Designing a minibinder against a PspA/IM30 family protein from Oxynema

The surface covered by this binder was a largely hydrophobic patch of helices, edged with polar and charged side chains, on a PspA/IM30 family protein from Oxynema.

Target sequence: MGLGDRISRLVRSNLNDWQNQKTDPQTEVDATLAELQSSVNRALEARRQLEGDLQEARGRGDRLQQAAKRALQQGDEPEARRILLEKRTYTQQAIALQTQLDRLAPTVERLQQQLARLEYQRSILHGSATAAQMDLTLEELKNNVAQIDAELEWLRSQL

The 88-residue starting binder: SMSPRLIFIAQIIVFAIQILLAEGGDIEDIKEVVEVLEEALSSSDSPAAKEMLRLLREAEKSEDFREEIEKVADKLERILDREVRKKQ

The binder's first helix lay across target residues including L3, I7, L33, L36 and L118, while its second helix rested near target I7, S8 and V11. Each step made substitutions in the best design so far, called the reference. However plausible they look, all structures and binding effects here were computed, not measured.

Step 1. The predicted interaction between the target and the I7->L/L76->R variant suffered badly. Neither binder position had touched the target consistently, and the variant could not be placed reliably, so contacts offered no explanation. Arginine at 76 may have disturbed the binder's own fold.

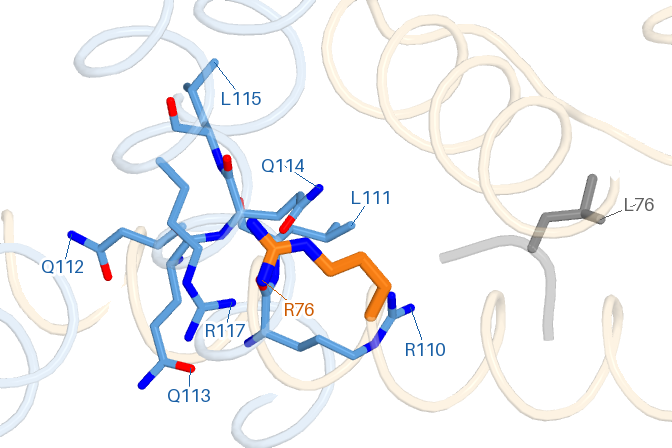
L76->R near target L111, Q114 and R117, with the variant laid onto the earlier pose, the old side chain gray, the new one orange and target residues blue. The close-ups each come from a single predicted structure, whose polar contacts are dashed; the description keeps to bonds found in a majority of the models.

Step 2. For Q11->L/I12->N, the takeaway was that modelled binding deteriorated sharply. Binder Q11 had leaned against target L118, and binder I12 against target L33. No dependable pose emerged. Polar asparagine would be a poor partner for leucine, though either substitution could have been responsible.

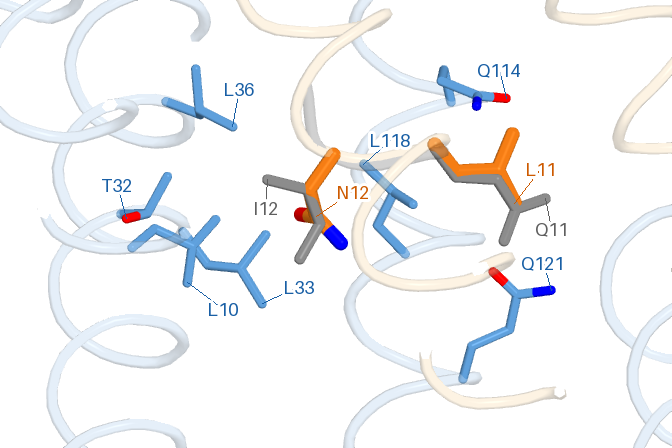
Q11->L/I12->N near target L33, L118 and Q121, with the variant laid onto the earlier pose.

Step 3. Compared with the reference, the binder carrying F8->V/I9->Y showed a large loss of predicted affinity. Binder F8 had nestled among target V29, L118, Q121, R122 and L125, while binder I9 met target L10 and N14. The variant's placement was uncertain, but valine may have left a gap, and tyrosine may have crowded its site.

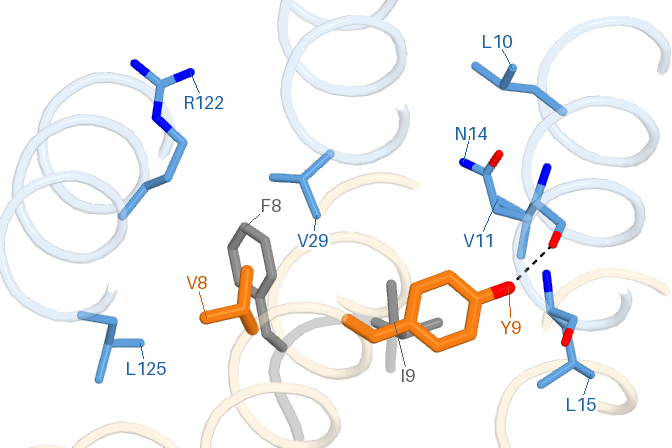
F8->V/I9->Y with target L10, N14, V29, R122 and L125.

Step 4. The L6->K variant was predicted to engage the target more strongly than the reference did. The binder's leucine had made no lasting contact, whereas lysine lay against target L15, and binder I19 also reached target L111. Lysine's long carbon chain can cover a hydrophobic neighbor while its charged tip stays in water, which may explain the gain. This variant became the reference.

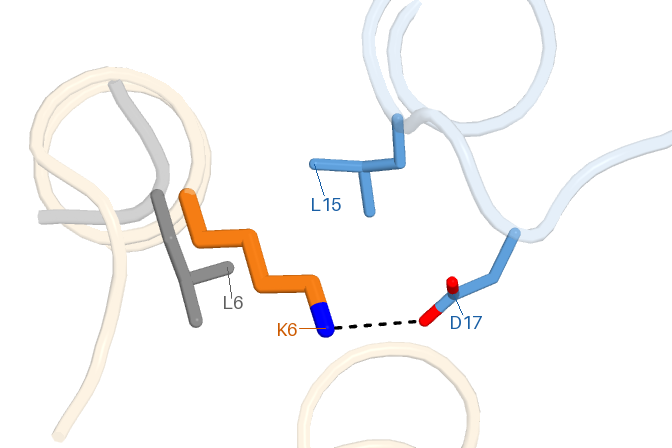
L6->K with target L15 and D17.

Step 5. Given R5->S/Q11->T, the model expected greatly diminished binding. In the reference, binder R5 hydrogen-bonded to target N14, and binder Q11 to target Q121 while touching target L118. The shorter replacements might not span those distances, but no trustworthy pose was available to check.

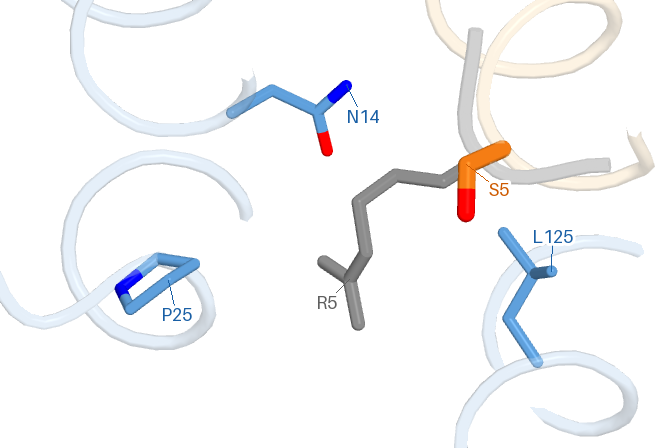
R5->S with target N14, P25 and L125.

Step 6. K6->R was classed as roughly neutral for predicted affinity. Arginine rested against target L15 as lysine had, suggesting that either long, positive side chain suited this spot. Binder Q11 lost its hydrogen bond to target Q121 at no evident cost. The reference kept its lysine.

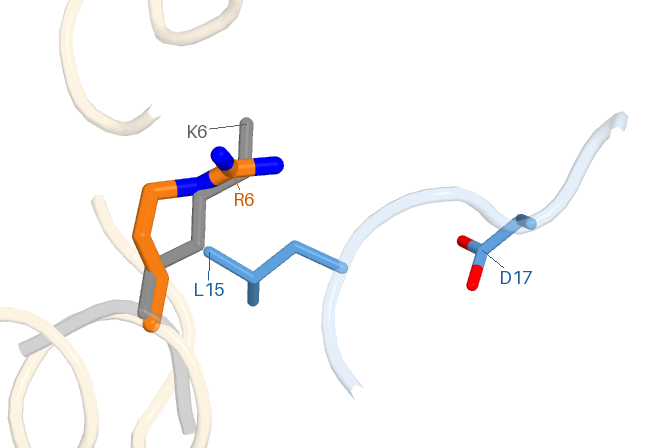
K6->R with target L15 and D17.

Step 7. With R5->F/F8->L, the modelled interaction suffered heavily. Binder position 5 traded its hydrogen bond to target N14 for contact with target P25 and V29. Leucine at 8 kept target R122 and L125 but let go of L118 and Q121, and binder E23 lost its hydrogen bond to target S39. The new hydrophobic contacts apparently did not compensate.

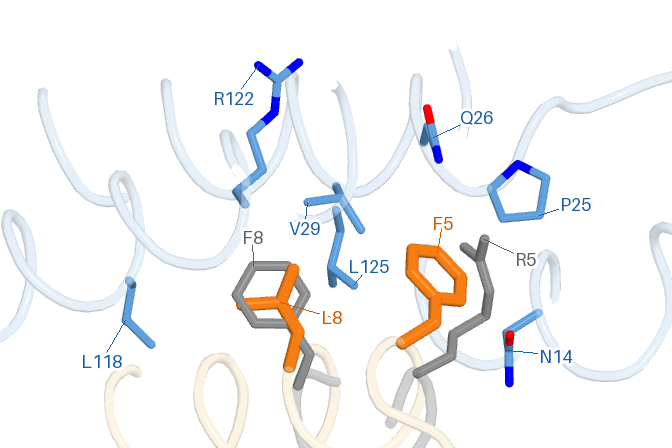
R5->F/F8->L with target N14, P25, V29, L118 and L125.

Step 8. The takeaway for F8->L/I9->H was that predicted binding fell steeply. The binder shifted, leaving its leucine at 8 against only target R122. Histidine at 9 met target W18 in place of L10, N14 and L15. Binder R5 lost its bond to target N14, and binder D29 came near target D5, a pairing likely to repel.

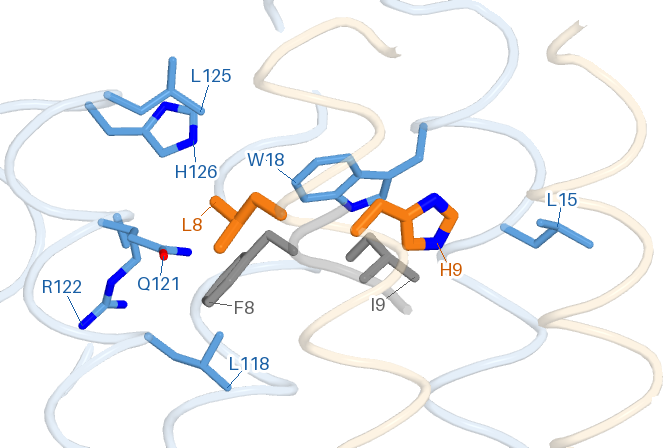
F8->L/I9->H with target L15, W18, L118 and R122.

Step 9. Relative to the reference, the binder carrying F8->L alone showed a loss of predicted affinity. Leucine again held target R122 and L125 but missed L118 and Q121, suggesting that the broad phenyl ring filled this site better. The drop was milder than in steps 7 and 8, so the accompanying substitutions there probably added costs of their own.

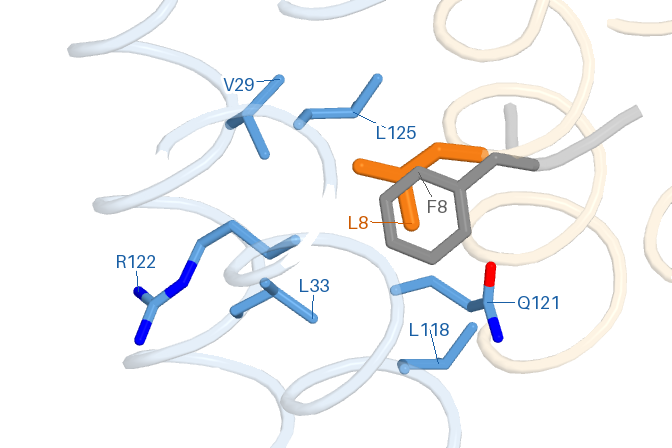
F8->L with target L118, Q121, R122 and L125.

Step 10. The Q11->R/E39->M variant engaged the target far less strongly in the model than the reference did. Arginine at 11 preserved the contacts with target L118 and Q121 but brought positive charge close to target R117. Methionine at 39 reached target L15, which the glutamate had not, while binder K6 lost that contact and the pose moved. Either substitution could have contributed.

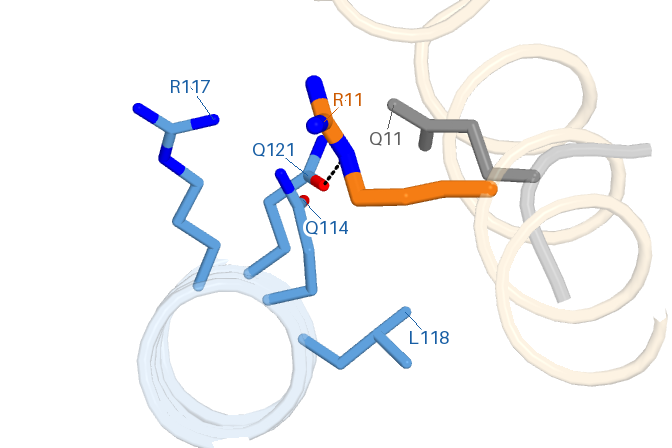
Q11->R with target Q114, R117, L118 and Q121.

Step 11. Given E39->V alone, the model expected much weaker binding. Valine also touched target L15, and again binder K6 lost it. Binder V36 slipped from target S8, and binder A40 from target V11. A hydrophobic residue at 39 seemed to gain its contact at the expense of the second helix's fit.

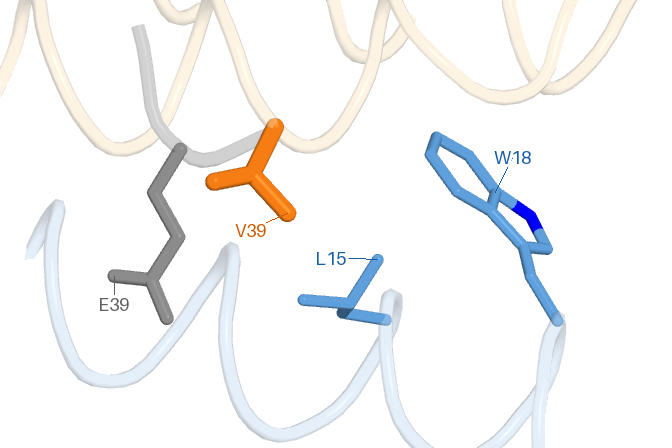
E39->V with target L15 and W18.

Step 12. F15->L was classed as strongly affinity-reducing in the prediction. The binder's phenylalanine had sat among target L36, L111, Q114, L115 and L118. Leucine kept most of these but fell short of L111, and binder I19 lost target S39. This leucine-rich hollow apparently needed the ring's bulk as well as its hydrophobicity.

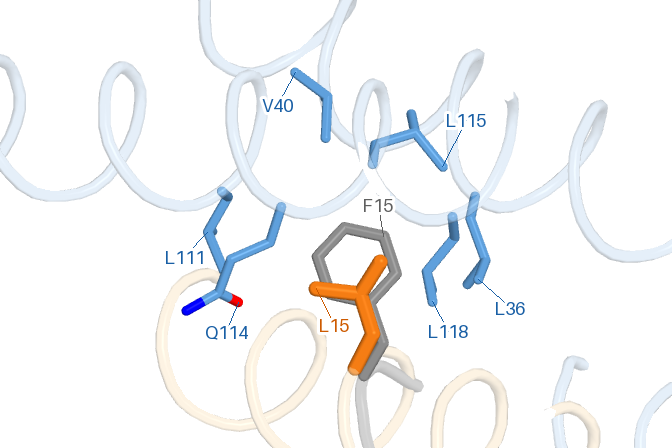
F15->L with target L36, L111, Q114, L115 and L118.

Step 13. For the A16->V variant, the computed interaction suffered severely. Binder A16 had fitted against target L3 and I7, and with valine the model found no convincing arrangement. The branched side chain was probably too large for such a close approach between helices.

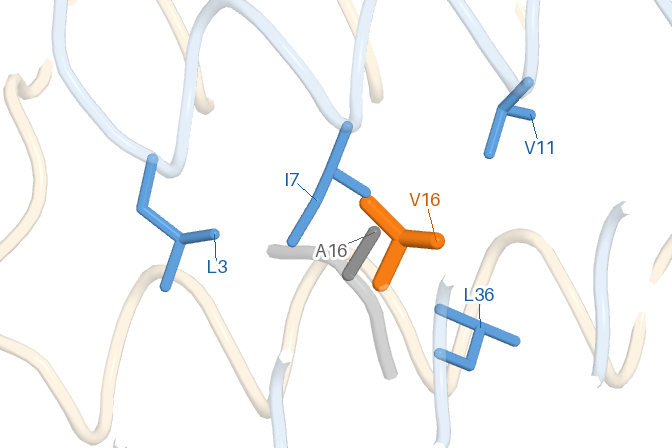
A16->V with target L3, I7, V11 and L36.

Step 14. The takeaway for F8->H/E23->Q was that predicted binding deteriorated greatly. Histidine at 8 stayed against target Q121, R122 and L125 and hydrogen-bonded to the backbone of target L118, but offered a more polar ring. Neutral glutamine at 23 only grazed target S39 and R42, giving up the glutamate's hydrogen bond and salt bridge. The two effects could not be separated.

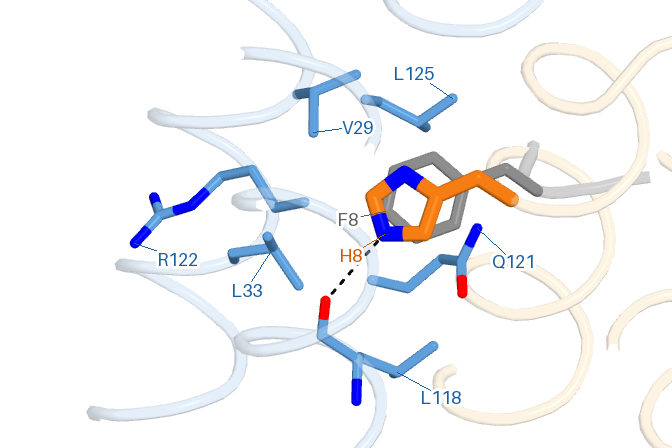
F8->H with target L118, Q121, R122 and L125.

Step 15. Against the reference, the binder carrying P4->I/A40->E showed lower predicted affinity. Isoleucine at 4 settled onto target L125, which proline had only brushed. Glutamate at 40, however, scarcely reached target V11, where alanine had fitted, and binder I19 lost target L111. A charge facing this hydrophobic patch may have outweighed the new contact.

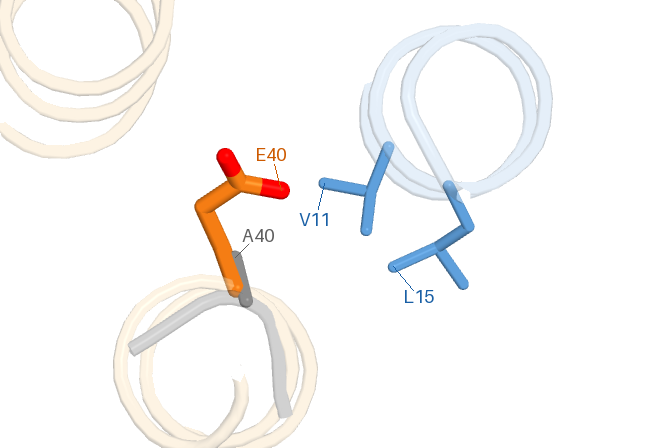
A40->E with target V11 and L15, the old binder laid onto the new pose.

Step 16. The A22->F/E39->N variant was modelled as engaging the target more strongly than the reference did. Alanine at 22 had hardly reached target T107 and L111, whereas phenylalanine lay among target A43, L104, T107, V108 and L111. Asparagine at 39, like the glutamate, stayed clear of the target. Filling the pocket was the likelier cause, although neither substitution was tested alone. Both passed into the new reference.

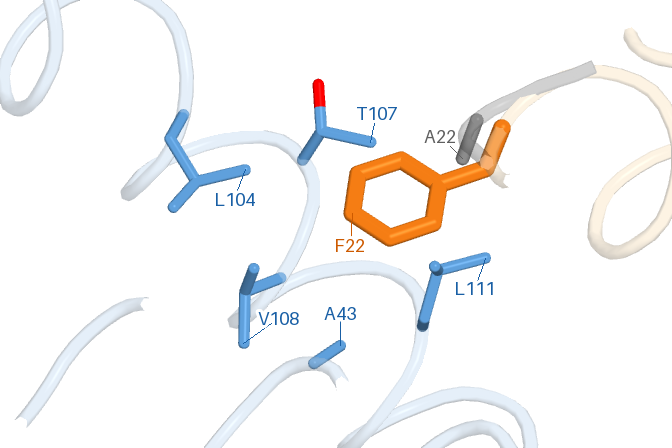
A22->F with target A43, L104, T107, V108 and L111.

Step 17. Given Q11->I, the model expected markedly diminished binding. Isoleucine kept the contact with target L118 but could not hydrogen-bond to target Q121. That bond had vanished harmlessly in step 6, so its loss did not fully explain the result. Isoleucine's branched shape or lack of polarity may also have mattered.

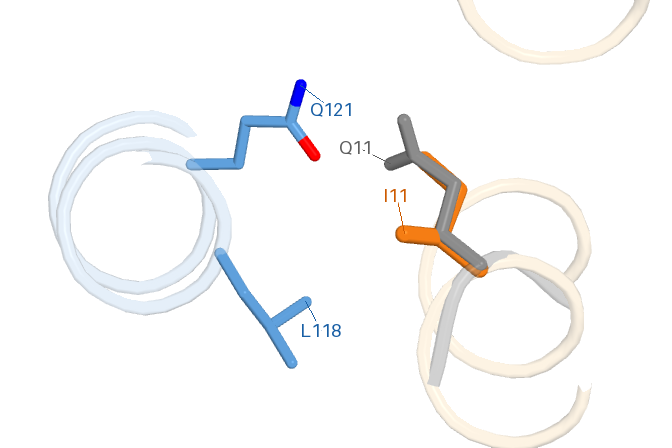
Q11->I with target L118 and Q121.

The best design came from step 16 and carried L6->K/A22->F/E39->N. Its predicted binding was far better than the starting binder's, and its interface was modelled with confidence.

Final sequence: SMSPRKIFIAQIIVFAIQILLFEGGDIEDIKEVVEVLENALSSSDSPAAKEMLRLLREAEKSEDFREEIEKVADKLERILDREVRKKQ

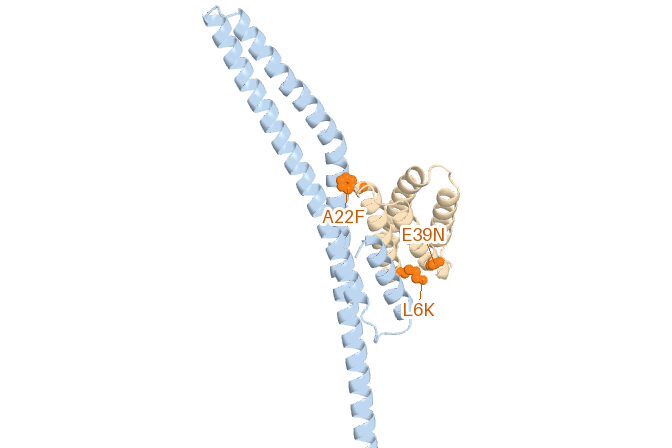
The final complex, with the target pale blue, the binder pale orange and the side chains that differ from the start as orange spheres.

For this target, the predictions favored a first helix bearing large aromatic side chains: F8 by target L118 and L125, F15 between target L36 and L111, and probably F22 by target L104 and V108. Binder I9, I12 and I19 filled in around them, while position 16 needed to stay small against target L3 and I7.

At the edges, the predictions favored glutamine at binder position 11, lysine or arginine at 6, and a polar residue at 39. Less directly, they supported keeping binder R5 beside target N14, binder E23 beside target S39 and R42, and a small residue at 40. They argued against shrinking F8 or F15, enlarging A16, making 11 or 39 hydrophobic, and, more tentatively, placing positive charge next to target R117.